The target is a YdhG-like domain-containing protein from Pseudomonadota.

Target sequence: MTAHDERVDAYIERAAPFARPLLRQLRRDLHAASPALDESIRWGMPAFLHDGRIVAMLAAFKQHASLTLWRAGDNAARREGEGMGQFGRLTTLAELPNAATIAARVREAIARIAGGVPTPPRNREIRPEAVVPDELRAALDAHPAAAATFASFPPGQRREYVDWITEAKRDDTRARRLAQAIEWLAEGKTRNWKHERR

Starting nanobody, numbered sequentially along the chain: EVQLQESGGGLVQAGGSLRLSCAASGSLSSDDFMGWYRQAPGKQREVVAVITRRGYAYYVDSVKGRFTISRDNAKNTVYLQMNSLKPEDTAVYYCNVGDYDDGGYEEWGKGTLVTVSS

Modelled complex:
């Protein structure tokens, strides 16, 4: 049985009409790249997993869609034209990466998960995902552009935002950090964007 | 330094509305938050809503959907539109300016009393 998740079906049906064929084609190409990928919803967006680890995510917005493919050691985005995800703002079928590109990236991610590559310290593997606080979850649900950015980040970048919010000692500091996080995420920024070079 | 002055408090019946205003004098940095806090009799002061310079807001659950925070950066003024007021909203409301760090910069207004009768 194909590992289709009804929640992913619903996401695609709720997407803007232009995005539905894009998301369906990307979904087909991801499963063609590896039939063993499981579907789930992470941060309100379709996620594709191998052995519980995210390999790809899809998102749809009012005027574009995005595809993020996870790679070890890489940021999710090489900021090409300030678009979200590695392949920029997707609006037509012609803009989608071809199936061979998707397959190559998915196979690389799976090989890394299977331990074919010397890896970072074990405690990165043991703590791959920060638990997203309910307050941040709710704020992301209310701000789709911020949610898509957050989901497109590598786990370390997501953890930086989560830690920043949960480290707040006062409720008002946490509220301010939440508002600021949503603003920066809506602009495509990492938690430490002011300190990053390049 | 920044000085803060609230206005718009008063007595209102449950289900009614009030609009609070707070003007800031002095220079605000691009990172300064403006916000509203409240302190009910016998309780600790709590955050109600905060807003970034670019207009992104956060609300505590108890006021979400009823209160709207906004700001006019040209006037250095923050507003709190309070609708569907409940007796438990009765408090002194304080305007605040601050940043996103614990123990960081902050300034407080003197407060304005809102009383919601049942």
């Amino acid at each position: 049985m194909t590992a289709h998740d009804e929640r992913v079906d619903a996401y695609i049906e709720r997407a803007a009409p232009f995005a539905r064929p894009l998301l369906r084609q990307l979904r087909r190409d991801l499963h063609a790249a590896s039939p063993a990928l499981d579907e789930s919803i992470r941060w309100g967006m379709p996620a594709f997993l191998h052995d519980g680890r995210i390999v790809a995510m899809l998102a749809a917005f009012k005027q574009h869609a995005s595809l993020t493919l996870w790679r070890a050691g890489d940021n999710a985005a090489r900021r090409e034209g300030e678009g979200m995800g590695q392949f920029g703002r997707l609006t037509t079928l012609a803009e989608l990466p071809n199936a061979a590109t998707i397959a190559a990236r998915v196979r690389e991610a799976i090989a890394r998960i299977a331990g074919g590559v010397p890896t970072p310290p074990r405690n990165r593997e043991i703590r791959p995902e920060a638990v997203v606080p309910d307050e941040l979850r709710a704020a992301l649900d209310a701000h789709p552009a911020a949610a898509a950015t957050f989901a497109s980040f590598p786990p370390g970048q997501r953890r930086e935002y989560v830690d920043w919010i949960t480290e707040a000692k006062r409720d008002d500091t946490r509220a301010r950090r939440l508002a600021q996080a949503i603003e920066w995420l809506a602009e495509g920024k990492t938690r430490n964007w002011k300190h990053e070079r390049r | 330094e920044v000085q803060l002055q609230e206005s718009g408090g008063g007595l209102v019946q449950a289900g009614g509305s009030l609009r609070l205003s707070c003007a800031a004098s002095g220079s605000l940095s691009s990172d300064d938050f403006m916000g509203w806090y409240r302190q009910a009799p016998g309780k600790q002061r709590e955050v109600v809503a905060v807003i970034t310079r670019r207009g992104y807001a956060y609300y505590v659950d108890s006021v979400k959907g009823r209160f709207t925070i906004s700001r006019d950066n040209a006037k250095n003024t923050v507003y709190l539109q309070m609708n569907s007021l409940k007796p438990e909203d009765t408090a002194v409301y304080y305007c605040n300016v601050g940043d996103y760090d614990d123990g960081g910069y902050e300034e407080w207004g003197k407060g304005t009393l809102v009383t919601v009768s049942s």

Nothing here was measured experimentally: all structures and binding effects are computational predictions.

## Round 1: Tyr100 and Asp101

The starting nanobody is the first template, the best design so far. What happens if its CDR3 takes Tyr100 to Trp and Asp101 to Asn?

Prediction: The variant scores far below the template and cannot be placed reliably. Tyr100 lay against the target's Trp164, Gln180 and Trp184, while Asp101 formed a salt bridge with target Arg177. A bulkier ring or the lost charge could be responsible.

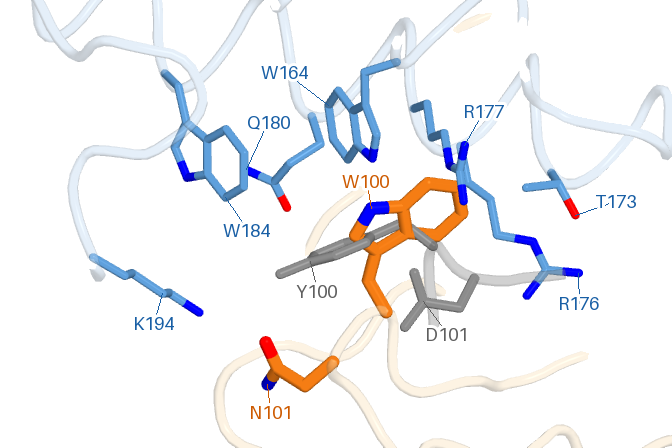
Tyr100 to Trp and Asp101 to Asn near Trp164, Arg177 and Trp184, with old side chains gray, new ones orange and target residues blue. Throughout, dashed lines are the polar contacts of just the one model drawn; a bond that most other predictions lack is treated as absent in the text.

## Round 2: Phe33

How does Phe33 to Leu, in CDR1, fare?

Prediction: It is predicted to be severely damaging. Phe33 rested against target Arg176 and Gln180. Leucine is smaller, but with no dependable pose, the cause is uncertain.

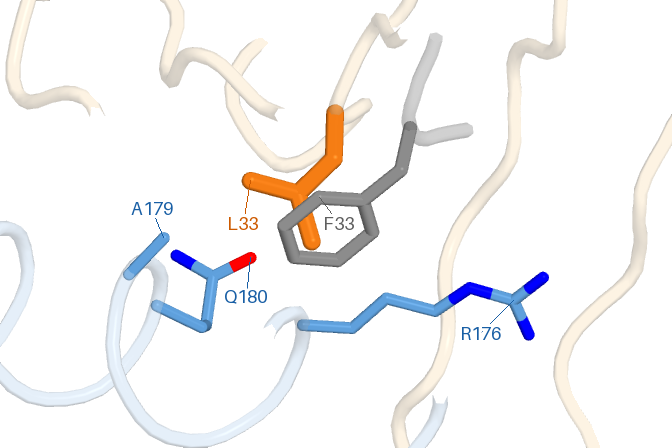
Phe33 to Leu beside target Arg176, Ala179 and Gln180.

## Round 3: Asp31

What does Asp31 to Tyr do in CDR1?

Prediction: Predicted affinity decreases sharply, and no convincing complex emerges. Asp31 formed a salt bridge with target Lys194, which neutral tyrosine cannot do, so the charge probably matters.

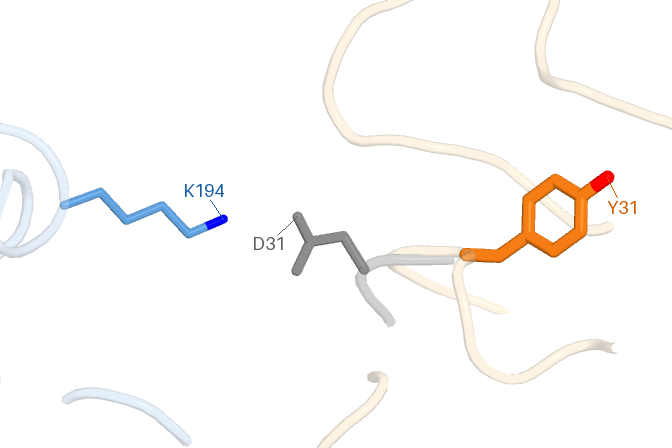
Asp31 to Tyr beside target Lys194.

## Round 4: Ala57

What follows from Ala57 to Pro in CDR2?

Prediction: The variant ranks higher and becomes the template. Both residues only graze target Ala179, so direct contacts do not explain the gain. The pose shifts, perhaps because proline constrains the backbone between the binder's Tyr56 and Tyr58, which both lie against a target helix.

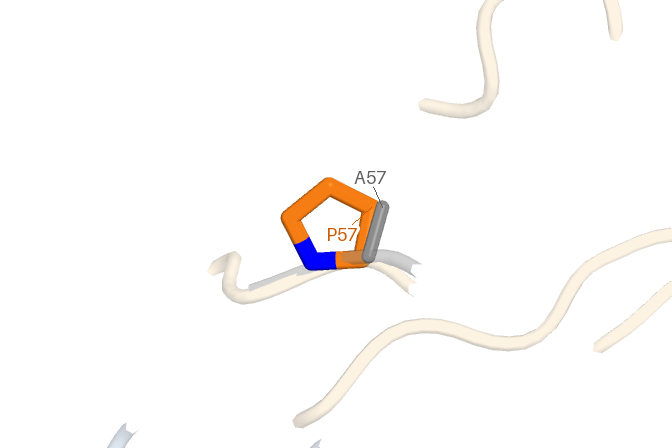
Ala57 to Pro, with no target residue near enough to be drawn.

## Round 5: Phe33

How does Phe33 to Asp compare with the template?

Prediction: It scores far below, with no trustworthy pose. Aspartate might seem a good partner for target Arg176, but it probably lacks the nonpolar surface that phenylalanine presented to that residue.

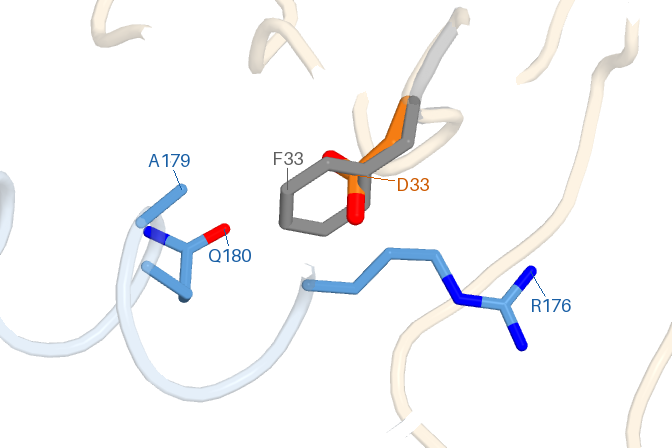
Phe33 to Asp beside target Arg176, Ala179 and Gln180.

## Round 6: Arg54

What is the effect of Arg54 to Lys in CDR2?

Prediction: The mutation is predicted to boost binding and is carried forward. Lysine retains arginine's contact with target Glu183 and its salt bridge with Glu187. It also nestles against Glu187, while binder Tyr58 gains contact with Ala179. This closer fit seems to outweigh the approach to the target's like-charged Lys189.

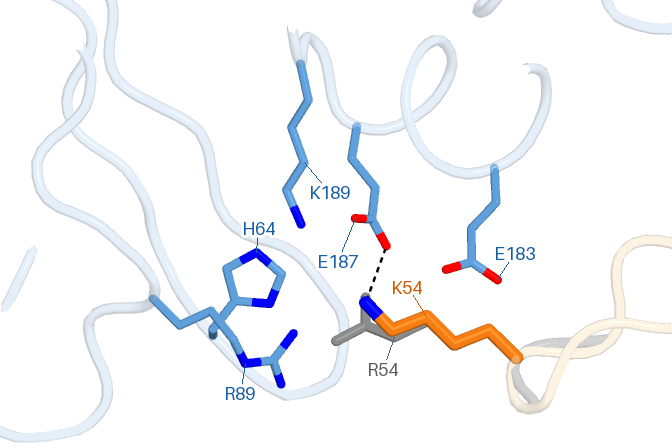
Arg54 to Lys near target Glu183, Glu187 and Lys189.

## Round 7: Phe33

With Pro57 and Lys54 in the template, what does Phe33 to Leu do?

Prediction: Predicted affinity increases, and Leu33 stays. Leucine keeps the contact with target Arg176 but gives up Gln180, which binder Thr52 now reaches. Binder Tyr100 gains contact with Arg176, and Lys54 gains a backbone hydrogen bond with Glu183.

The smaller side chain may let its neighbours settle closer. The same mutation ranked far lower in round 2, so its effect appears to depend on the CDR2 changes made since.

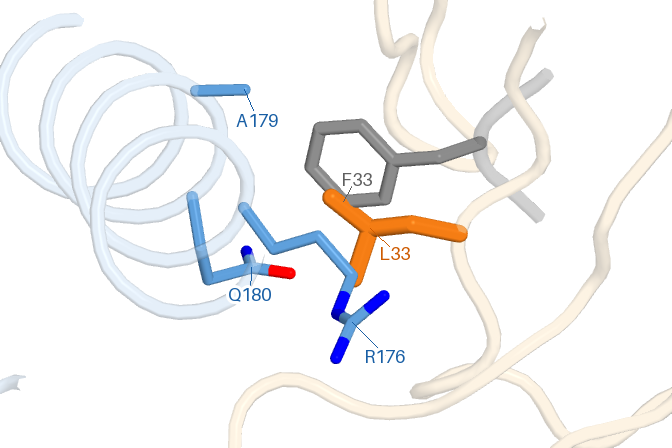
Phe33 to Leu with target Arg176, Ala179 and Gln180.

## Round 8: Asp101

What happens with Asp101 to Arg in CDR3?

Prediction: The variant ranks much lower and finds no reliable pose. The charge reversal removes the salt bridge with target Arg177 and probably substitutes repulsion.

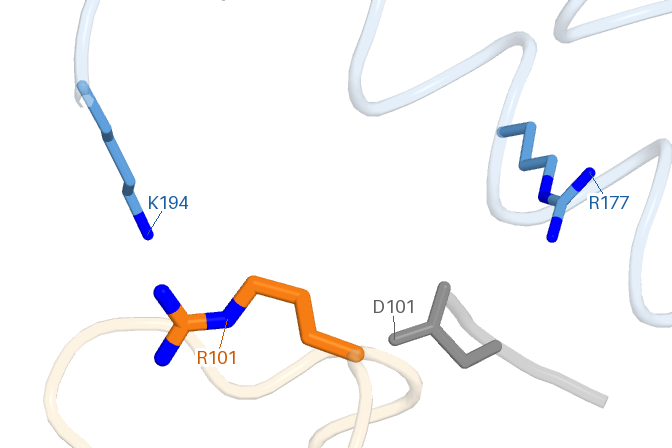
Asp101 to Arg near target Arg177 and Lys194.

## Round 9: Thr52 and Tyr56

How does CDR2 respond to Thr52 to Phe together with Tyr56 to His?

Prediction: The pair is predicted to diminish binding greatly, leaving the pose unresolved. Thr52 touched target Ala179 and Gln180 and hydrogen-bonded to Glu183, while Tyr56 covered Ile182, Glu183 and Ala186. Phenylalanine lacks the hydroxyl and may crowd the helix, and histidine offers less nonpolar surface. Either could explain the drop.

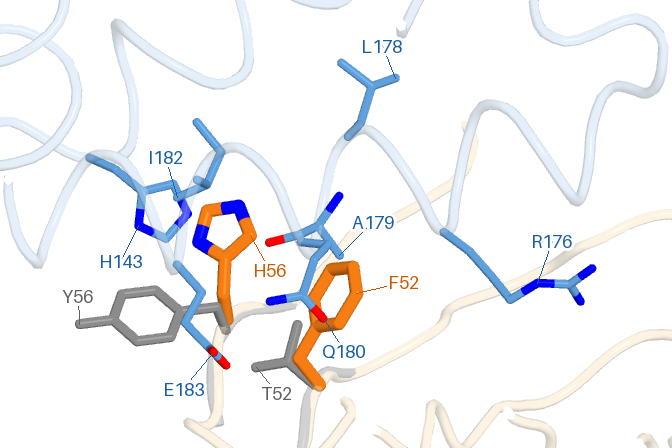
Thr52 to Phe and Tyr56 to His near target Ala179, Ile182 and Glu183.

## Round 10: Thr52 and Tyr100

What about Thr52 to Pro in CDR2 with Tyr100 to Phe in CDR3?

Prediction: This combination scores far below the template, without a credible complex. Proline cannot supply Thr52's hydrogen bond to target Glu183. Phenylalanine keeps a ring for the site around target Trp164 and Trp184 but loses tyrosine's hydroxyl. The two effects cannot be separated.

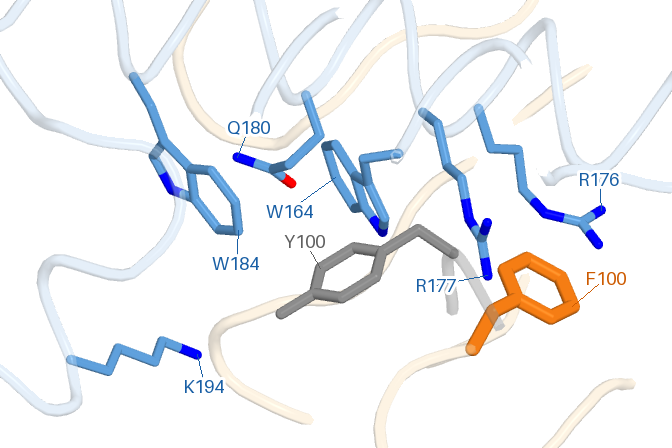
Tyr100 to Phe near target Trp164, Arg177, Trp184 and Lys194.

## Round 11: Tyr58

How does Tyr58 to Arg, in CDR2, rank?

Prediction: It ranks far lower. Arginine touches the same target residues, Ala175, Leu178 and Ala179, but the pose shifts. Binder Val47 loses Ala175 and Thr52 loses Gln180, while new contacts include a salt bridge from Asp101 to target Lys194. The nonpolar patch probably suits a ring better than a flexible, charged chain.

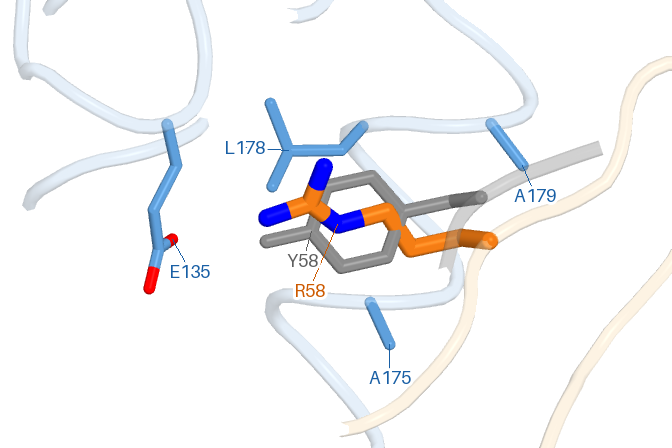
Tyr58 to Arg near target Glu135, Ala175, Leu178 and Ala179.

## Round 12: Asp99 and Asp101

What comes of Asp99 to Asn and Asp101 to Gly in CDR3?

Prediction: Together they are predicted to be highly damaging, and the binder's placement is uncertain. Asp99 made a backbone hydrogen bond with target Arg176, which asparagine could in principle keep. Glycine cannot bridge to Arg177, making it the likelier cause given round 8, though neither mutation is isolated.

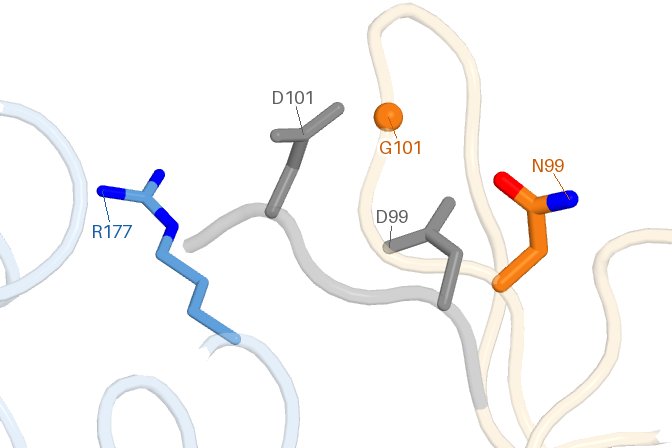
Asp99 to Asn and Asp101 to Gly near target Arg177.

## Round 13: Asp99 and Gly103

What if CDR3 takes Asp99 to His and Gly103 to Asp?

Prediction: The variant scores above the template and replaces it. His99 preserves the backbone hydrogen bond with target Arg176, so aspartate is not required there. Position 103 has no lasting target contact before or after, and binder Lys54 loses its backbone bond with Glu183. The contacts do not explain the gain, and neither mutation can be credited alone.

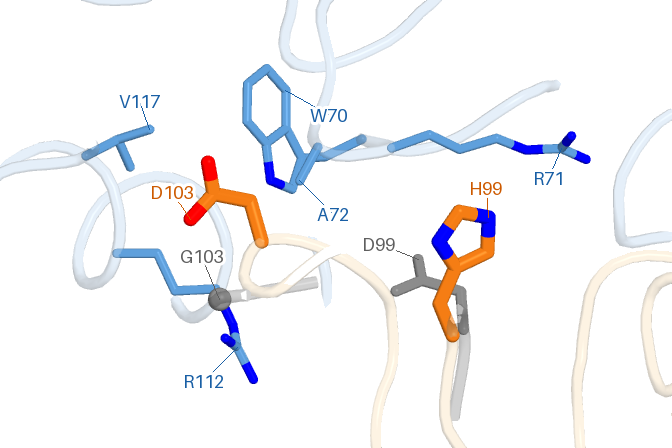
Asp99 to His and Gly103 to Asp, drawn with target Trp70, Arg71, Ala72, Arg112 and Val117.

## Round 14: Leu33

What does Leu33 to Tyr do in CDR1?

Prediction: Predicted affinity decreases steeply. Tyrosine still touches target Arg176, but the pose shifts, and that arginine loses its hydrogen bonds with binder Asn96 and His99 and its contact with Tyr100. Tyrosine, larger even than the original phenylalanine, may crowd this network.

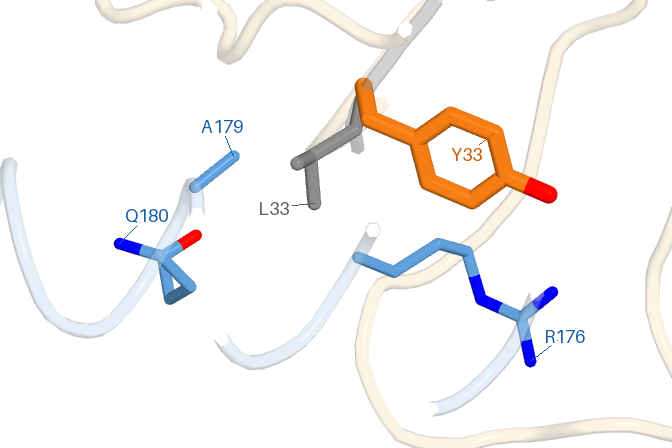
Leu33 to Tyr beside target Arg176, Ala179 and Gln180.

## Round 15: Asp103

How does Asp103 to Pro, in CDR3, fare?

Prediction: It is predicted to be tolerated, ranking about level, so the template keeps Asp103. Proline brushes target Arg170 and Thr173, where aspartate had no lasting contact. Binder Asp101 gains interactions with Trp164 and Arg191, but His99 loses its bond with Arg176 and Asp102 lets go of Thr173. The gains and losses seem to cancel.

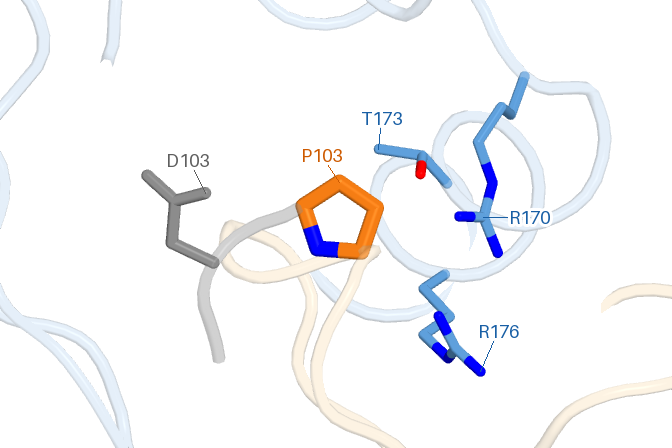
Asp103 to Pro near target Arg170, Thr173 and Arg176.

## What the predictions favor

The best design comes from round 13 and carries Phe33 to Leu, Arg54 to Lys, Ala57 to Pro, Asp99 to His and Gly103 to Asp. It ranks far higher than the start, with a confidently predicted interface.

Final sequence: EVQLQESGGGLVQAGGSLRLSCAASGSLSSDDLMGWYRQAPGKQREVVAVITRKGYPYYVDSVKGRFTISRDNAKNTVYLQMNSLKPEDTAVYYCNVGHYDDDGYEEWGKGTLVTVSS

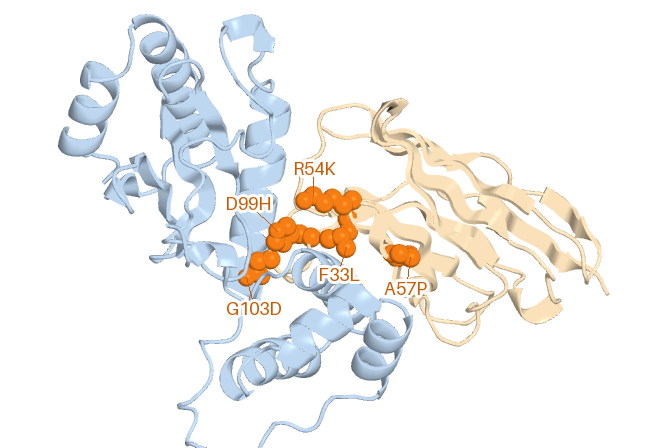
The final complex, with the target pale blue, the binder pale orange and side chains that differ from the start as orange spheres.

The modelled interface centres on the target's helical stretch from Asp172 to Glu187. Its Arg176 is a hub, met by the binder's Leu33, Tyr37, Val50, Asn96, His99, Tyr100 and Glu106. The predictions favor a moderate-sized nonpolar residue at 33, with leucine preferred once Pro57 and Lys54 are present.

They also favor complementary charges on the binder: Asp31 for target Lys194, Asp101 for Arg177, and Lys54 for Glu187. Tyr58 suits the nonpolar patch around target Leu178. The small, hydrogen-bonding Thr52 and the aromatic Tyr56 and Tyr100 look worth keeping, though they are only mutated in pairs. Position 103 accepts aspartate or proline.

The changes to avoid, by these predictions, are aspartate or tyrosine at 33, tyrosine at 31, arginine at 58, and loss of the negative charge at 101.